The target is a Mov34/MPN/PAD-1 family protein from Pseudomonas, possibly a single domain of it: MSPTLCFNCGLYADRQKAVPNETGGAILVVTDLKTKTIVIVDILPAPPDSETSPSHFIRGQEGQAKALKLVHNRTAGMVDYLGEWHSHPDGCPARSSQLDENLLNTLHRQMSIEGLPALMVIVAKGAVGFFLR

The starting design is an 87-residue minibinder: NPKLLEWSVDIPVAEDMNWDAVLEYFKEEAEEEEKEQPGLQVKVSKAEGKDGTKYIRFRPTYPEDDDGKPVQFPLIDLKKLDKLKIQ

Folding the sequences together gives this model.
Amino acid sequence: MSPTLCFNCGLYADRQKAVPNETGGAILVVTDLKTKTIVIVDILPAPPDSETSPSHFIRGQEGQAKALKLVHNRTAGMVDYLGEWHSHPDGCPARSSQLDENLLNTLHRQMSIEGLPALMVIVAKGAVGFFLR
Amino acid sequence: NPKLLEWSVDIPVAEDMNWDAVLEYFKEEAEEEEKEQPGLQVKVSKAEGKDGTKYIRFRPTYPEDDDGKPVQFPLIDLKKLDKLKIQ
Repeated sequence: MSPTLCFNCGLYADRQKAVPNETGGAILVVTDLKTKTIVIVDILPAPPDSETSPSHFIRGQEGQAKALKLVHNRTAGMVDYLGEWHSHPDGCPARSSQLDENLLNTLHRQMSIEGLPALMVIVAKGAVGFFLR
Repeated sequence: NPKLLEWSVDIPVAEDMNWDAVLEYFKEEAEEEEKEQPGLQVKVSKAEGKDGTKYIRFRPTYPEDDDGKPVQFPLIDLKKLDKLKIQ
């Protein structure tokens, strides 16, 4: 579990493998409702049916439900999905675009039904930004 | 009364990082975000998991009139972070 505990290193490695295309995936967390704490424990890579280019990333769905179910079961229900990450190309900062804000707002509406926040992470060249709603 | 986002996010710190130095750096970045976002307050502290994993804990709170804007916390410069490894 040591490499997965180096969350920032894993994000950047995935970005570098995909350059010049954007990439992304799901964020996996442990949630403590009593203390209202989210612990980031892992990320998932982009599914094969993702739409990618140097200017955008839309996460596919191939194998995602199965992967999330496997992680959920293997952790006795402790680890679950709570957000999305994606990369930005060279020259784009780790700041949200209008499309990124739309994504986070959509996630927020879904998560708020369960009383949860939504998390987004953007990894750019040399920088990482975290966004919560 | 304002709508406050009272959730904390724990971000893991790799074993080869200087935990105290990372904390101070993340506090600096949180202060910069507070300057950029009126009304934002970001509490930054250490946290440790039961298995001994080291985290930095962020607890943002933001203004009453939030129109659905994401709250960024923090913006982390990876080059600066890399300098905080244990020597």

The site centers on two target strands. The binder's first strand pairs backbone to backbone with the target's Lys36 to Ile40, and its fourth strand runs along the target's Val128 to Leu132. Around these lie a target loop bearing Ala94 and Arg95 and a patch formed by Tyr12, Gly126 and Ala127. The structures and binding effects described here may be plausible, but all are computed and none is measured. Each mutant is compared with the reference, meaning the best design so far.

The first mutant has tyrosine in place of Glu33 and tryptophan in place of Phe73. In the reference, Glu33 forms a salt bridge with the target's Arg95, while Phe73 pairs with the backbone of the target's Phe130 and packs against Phe130 and Leu132. The mutant ranks lower. Trp73 keeps those contacts, but Tyr33 finds no lasting partner, and the binder's Gln72 lets go of the target's Ala94 and Arg95. Losing hold of that loop may be the cost, though the swaps cannot be judged separately.

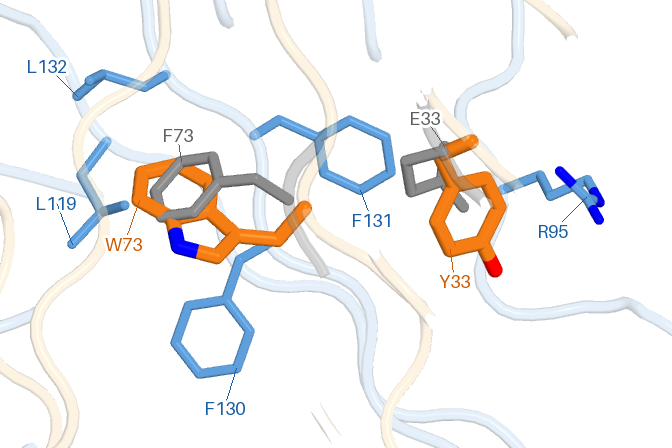
Tyrosine in place of Glu33 and tryptophan in place of Phe73 with the target's Arg95, Phe130 and Leu132; old side chains are gray, new ones orange and target residues blue. Each close-up shows one of several predicted models, with close polar atoms joined by dashes; the discussion ignores those that don't recur across predictions.

Next come isoleucine in place of Ala14, which grazes the target's Cys6, and phenylalanine in place of Leu75, which rests on the target's Ala94. Together they are computed to be unfavorable. Ile14 reaches the target's Thr4 and Phe75 spreads over Ala94, Arg95 and Ala127, but the binder's Gln72 loses its hydrogen bond to Ala94. The added packing does not pay off, and either swap could be responsible.

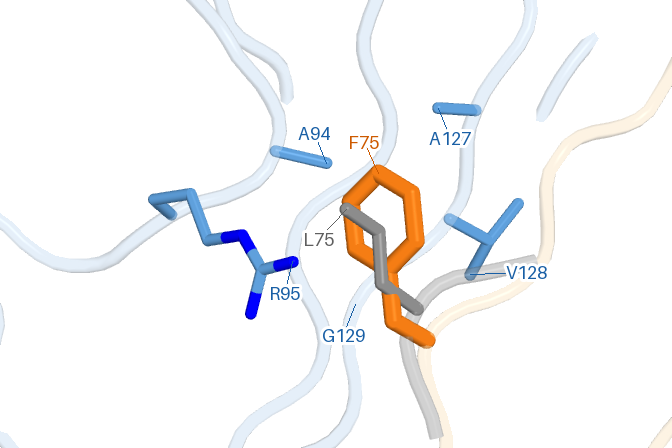
Phenylalanine in place of Leu75, with the target's Ala94, Arg95 and Ala127.

Lysine goes in place of Phe73, the ring lying on the target's Phe130 and Leu132. This mutant ranks far lower. Lys73 only brushes the target's Phe130 and Phe131, the backbone pairing at this position is gone, and the binder shifts, losing the Glu33 salt bridge. A charged, flexible chain is probably a poor substitute for a ring on this hydrophobic surface.

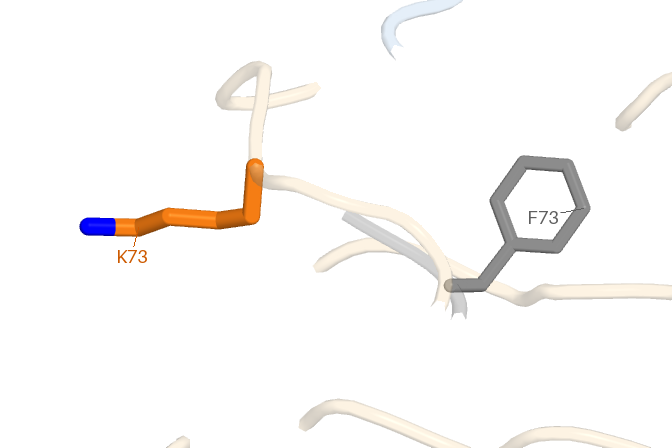
Lysine in place of Phe73, with the old binder laid onto the new pose and no target residue near enough to draw.

Valine in place of Leu78 shortens a side chain that packs against the target's Tyr12, Gly126, Ala127 and Val128, at a position whose backbone bonds to Gly126. The swap is computed to be unfavorable. Val78 makes only glancing contact and loses the hydrogen bond, which suggests that in this design the shorter residue fails to stay seated.

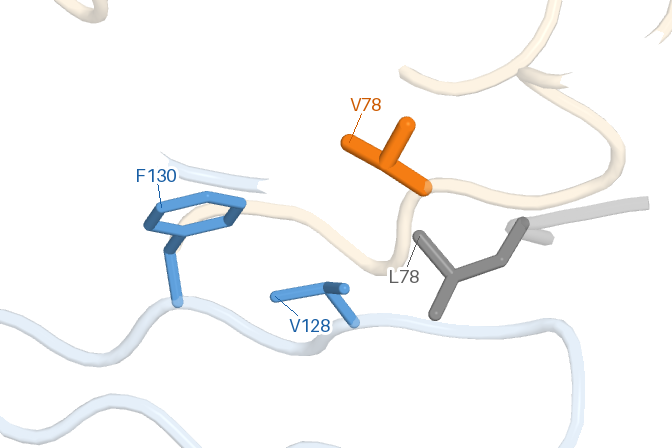
Valine in place of Leu78, with the old binder laid onto the new pose and the target's Val128 and Phe130 drawn.

Tryptophan is tried in place of the binder's Leu5, which leans on the target's Leu132. The ranking hardly moves. Trp5 has no consistent contact with the target, so the leucine's packing there seems dispensable.

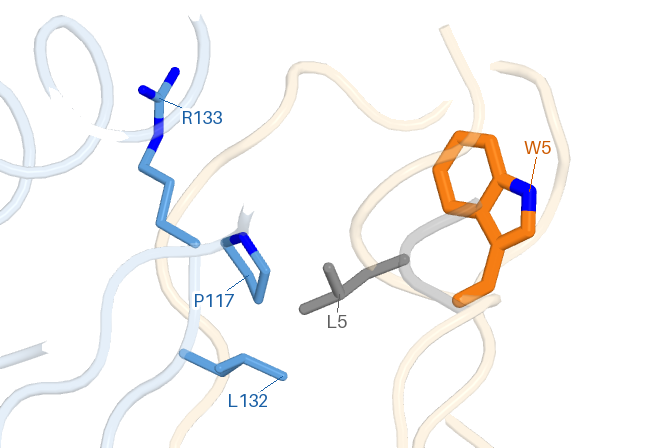
Tryptophan in place of the binder's Leu5, with the target's Pro117, Leu132 and Arg133.

Another mutant combines asparagine in place of Asp10 with phenylalanine in place of Leu78. Asp10 pairs with the backbone of the target's Ile38 and Ile40 and packs on Val39, and Leu78 covers the Tyr12 patch. The pair ranks lower. Asn10 loses the bond to Ile40, while Phe78 gains the target's Pro3 but leaves Ala127. Weaker strand pairing or an awkward fit for the ring could each account for it.

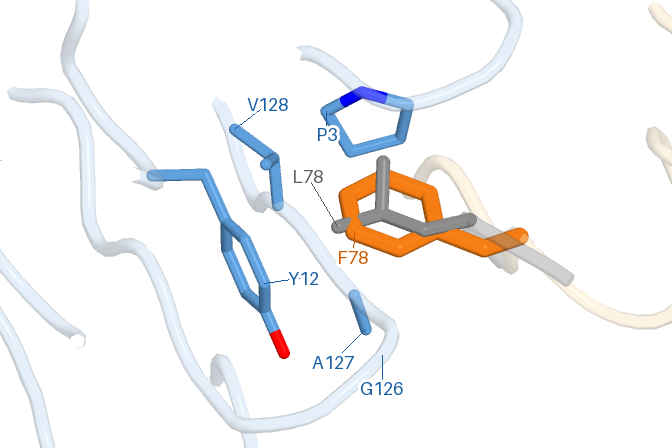
Phenylalanine in place of Leu78, with the target's Pro3, Tyr12, Gly126 and Val128.

Leucine in place of Asp10, over the target's Val39, is paired with asparagine in place of Leu75, beside the target's Ala94. This mutant ranks higher and becomes the reference. Leu10 keeps the backbone pairing and packs on the target's Thr37 as well as Val39, while Asn75 hydrogen-bonds to the Ala94 backbone and lies against Arg95. Each plausibly suits its surroundings, a hydrocarbon on the strand and an amide by the polar loop, but neither is tested alone.

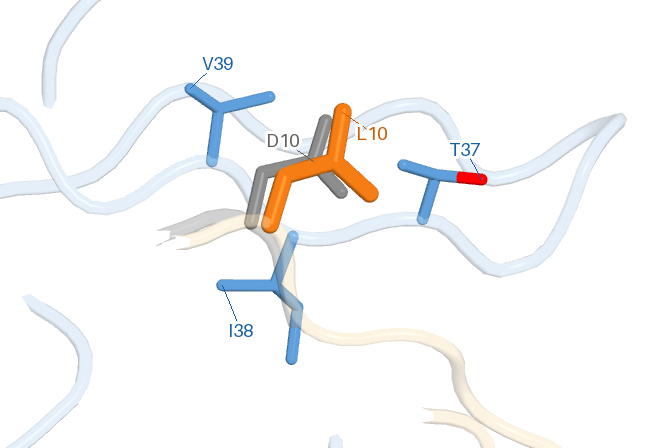
Leucine in place of Asp10, with the target's Thr37, Ile38 and Val39.

Isoleucine then goes in place of Pro60, a residue of the binder's third strand that now just skims the target's Leu132. The swap is computed to be favorable and is carried forward. Ile60 makes equally little contact, but the binder's Tyr62 now packs on the target's Leu132, Ala14 on Cys6 and Ile76 on Val128, while the binder's Leu5 and Trp7 shed some packing. The benefit may be indirect, since isoleucine suits a strand much better than proline does.

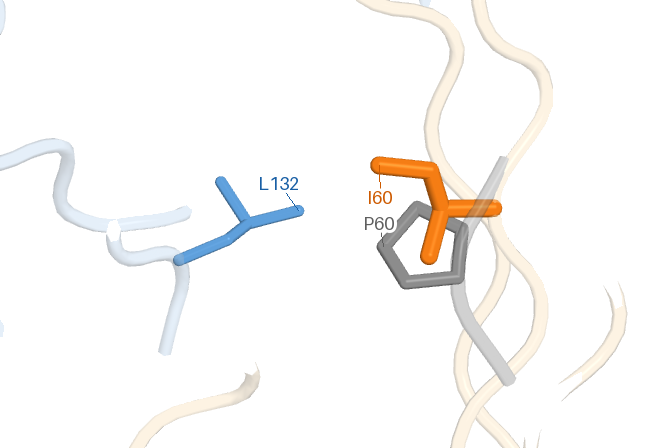
Isoleucine in place of Pro60, with the target's Leu132.

With isoleucine in place of Val13, a loop residue with no regular target contact, the mutant ranks about level with the reference. Ile13 merely grazes the target's Cys6, probably too lightly to matter.

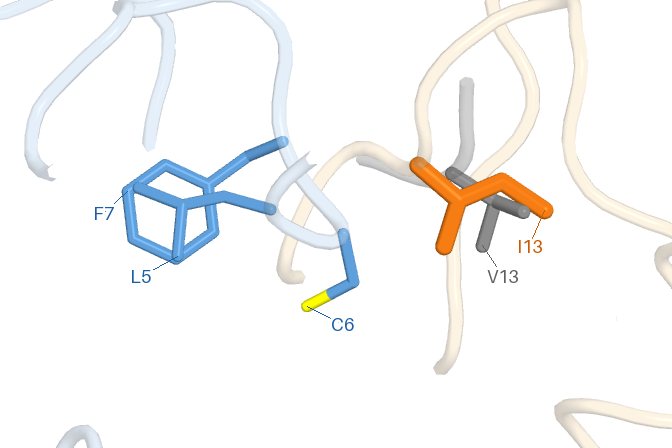
Isoleucine in place of Val13, with the target's Leu5, Cys6 and Phe7.

The binder's second helix receives proline in place of Lys79, which brushes the target's Gly126, and phenylalanine in place of Leu81, which has no stable contact. The pair is computed to be neutral. Pro79 settles on Gly126 and Phe81 skims the target's Asn8, so both appear to sit at the fringe of the site.

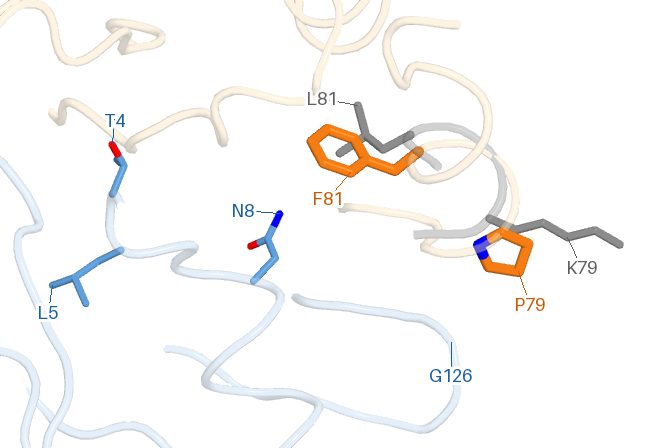
Proline in place of Lys79 and phenylalanine in place of Leu81, with the target's Asn8 and Gly126.

Isoleucine in place of Trp7 comes with valine in place of Ile76. Trp7 packs against the target's Lys36, Ile38, Leu116 and Pro117, while Ile76 pairs with the target's Val128 and packs on it and Phe130. The mutant ranks lower. Val76 retains its contacts, but Ile7 falls short of Leu116, and the binder's Asp65 and Gln72 lose hydrogen bonds to the target's Arg133 and Ala94. Removing the broad indole is a likely cause, though it is not isolated.

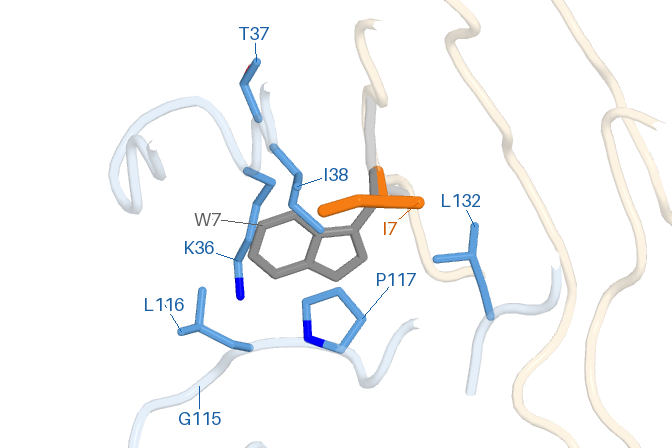
Isoleucine in place of Trp7, with the target's Lys36, Ile38, Leu116 and Pro117.

Tryptophan goes in place of both Gln72 and Pro74. Gln72 hydrogen-bonds to the backbone of the target's Ala94 and packs on Phe131, and Pro74 pairs with and rests on the target's Phe130. The combination is computed to be unfavorable. Trp74 keeps the proline's contacts, but Trp72 moves to Phe130 and Leu132, and the binder's Phe73 loses its backbone bond to Phe130 and now meets Arg95 and Phe131. The bulky rings seem to disturb the strand's alignment.

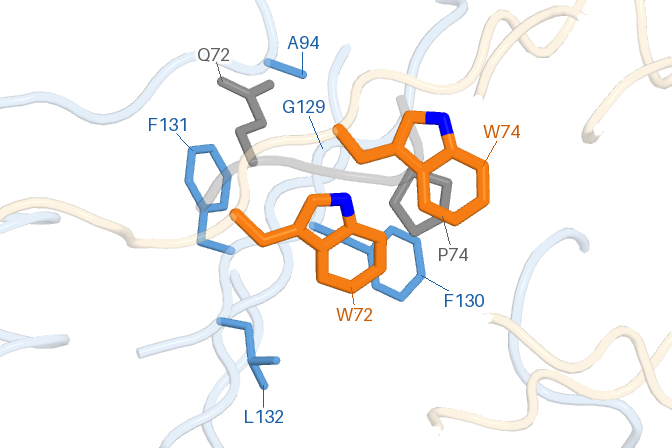
Tryptophan in place of Gln72 and Pro74, with the target's Ala94, Phe130, Phe131 and Leu132.

Leucine in place of Pro74 alters that same contact with the target's Phe130, leaving Gln72 as it is. The mutant ranks higher and takes over as the reference. Leu74 touches the target just as proline did, but the binder's Glu33 and Gln72 regain their polar links to the target's Arg95, and the Gly68 backbone bonds to the target's Asn105. Relieving proline's backbone constraint with a moderately sized residue may let the strand and its neighbors settle better.

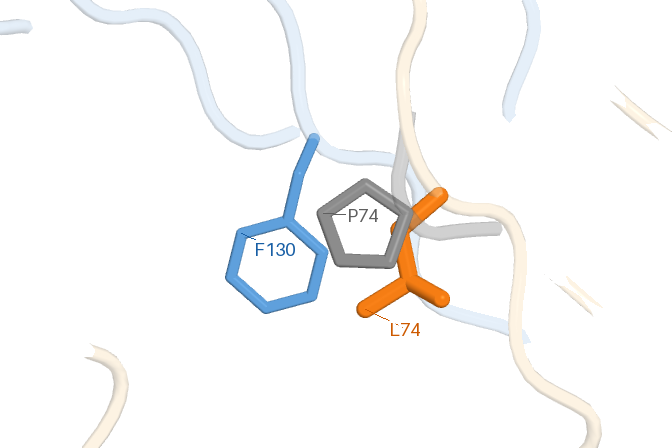
Leucine in place of Pro74, with the target's Phe130.

Phenylalanine is put in place of Asn75, which in this reference packs on the target's Arg95. The ranking is essentially unchanged. Phe75 again covers the target's Ala94, Arg95 and Ala127, while the binder's Asp65 loses its backbone bond to the target's Arg133. The position evidently tolerates a ring here, so phenylalanine may not have been the problem when it came with Ile14.

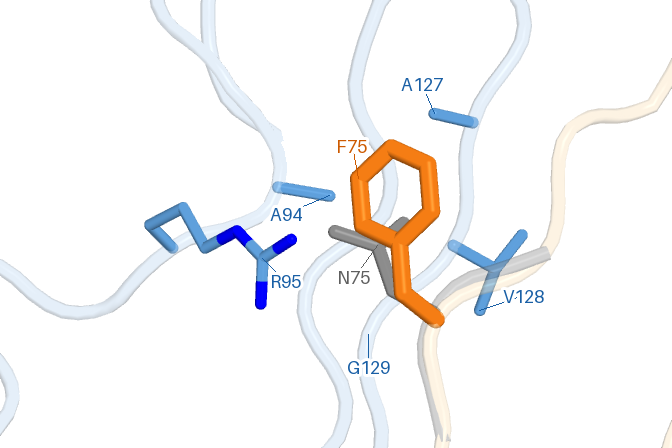
Phenylalanine in place of Asn75, with the target's Ala94, Arg95 and Ala127.

Valine is tried once more in place of Leu78, which still packs on the target's Tyr12 and Gly126 to Val128. This time the swap is computed to be neutral. Val78 gives up Tyr12 and Val128 but keeps the backbone bond to Gly126 and packs on Gly126 and Ala127. The swaps adopted in between may steady this end of the interface enough to accommodate a shorter residue.

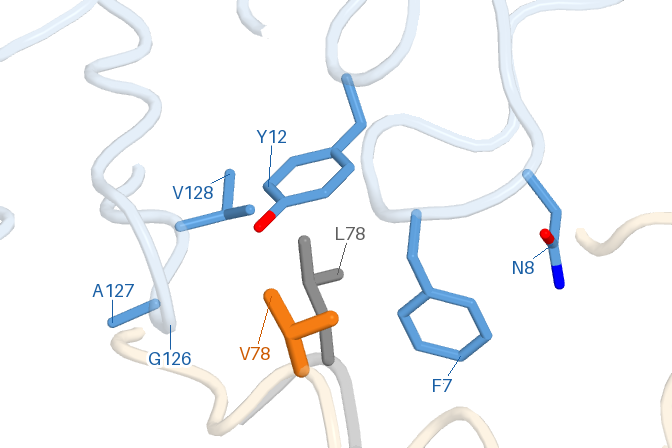
Valine in place of Leu78, with the target's Tyr12, Gly126, Ala127 and Val128.

Leucine in place of Ile76 reshapes a residue that pairs with and packs on the target's Val128. The mutant ranks much the same as the reference. Leu76 loses the packing but keeps the backbone bond, which is probably the more important contribution.

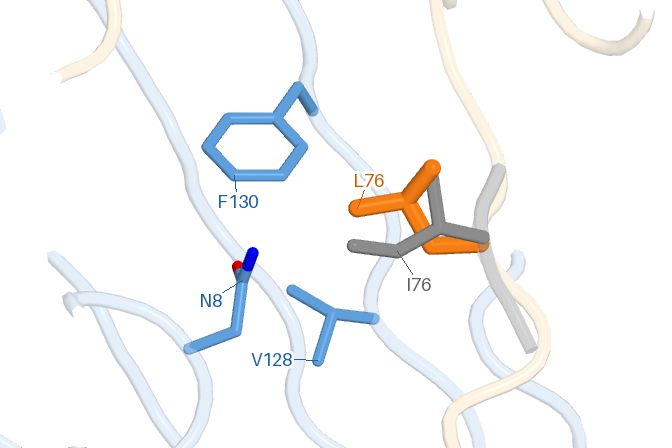
Leucine in place of Ile76, with the target's Val128 and Phe130.

Leucine also goes in place of Ile11, which lies against the target's Phe130. No real change is computed. Leu11 keeps that contact and adds the target's Phe7, while the binder's Asp65 loses its bond to the target's Arg133. Either aliphatic shape seems to serve on this aromatic surface.

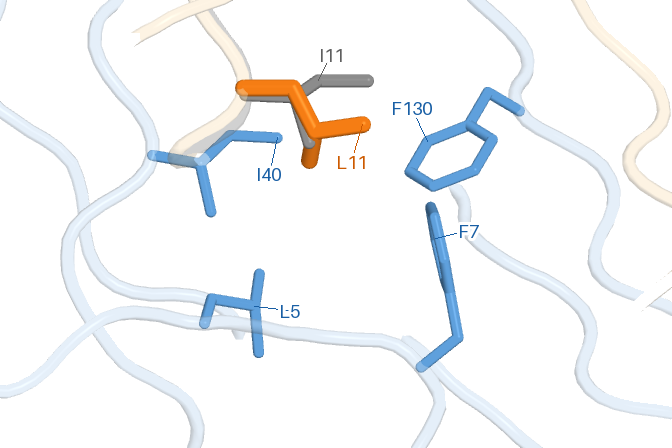
Leucine in place of Ile11, with the target's Phe7 and Phe130.

The best design overall carries leucine in place of Asp10, isoleucine in place of Pro60, leucine in place of Pro74 and asparagine in place of Leu75. It ranks far higher than the start, and its interface is predicted with confidence: NPKLLEWSVLIPVAEDMNWDAVLEYFKEEAEEEEKEQPGLQVKVSKAEGKDGTKYIRFRITYPEDDDGKPVQFLNIDLKKLDKLKIQ

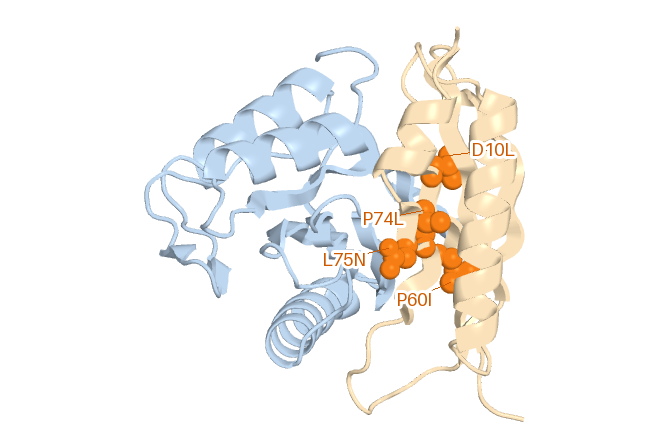
The whole final complex, with the target pale blue, the binder pale orange and the side chains that differ from the start as orange spheres.

The predictions favor a binder that pairs with both target strands, using positions 8 and 10 against the target's Lys36, Ile38 and Ile40, and positions 71, 73, 74 and 76 against its Val128, Phe130 and Leu132. Hydrophobic side chains should cover that pairing. The clearest need is at 73, where phenylalanine fits and lysine is heavily penalized. Tryptophan at 7 and leucine at 10 are also preferred, on evidence from paired swaps. Isoleucine at 60 and leucine at 74 both outrank proline, and leucine at 78 is the safer choice for the target's Tyr12 patch.

By the target's Ala94 and Arg95, the predictions lean toward keeping polar partners, the binder's Glu33 and Gln72, while position 75 accepts an amide or a ring. Binder positions 5, 11, 13, 76, 79 and 81 tolerate at least one alternative side chain without gain. The things to avoid are a charge at 73, proline at 60 or 74, and tryptophans at both 72 and 74. Extra bulk that adds contacts is not in itself predicted to improve binding.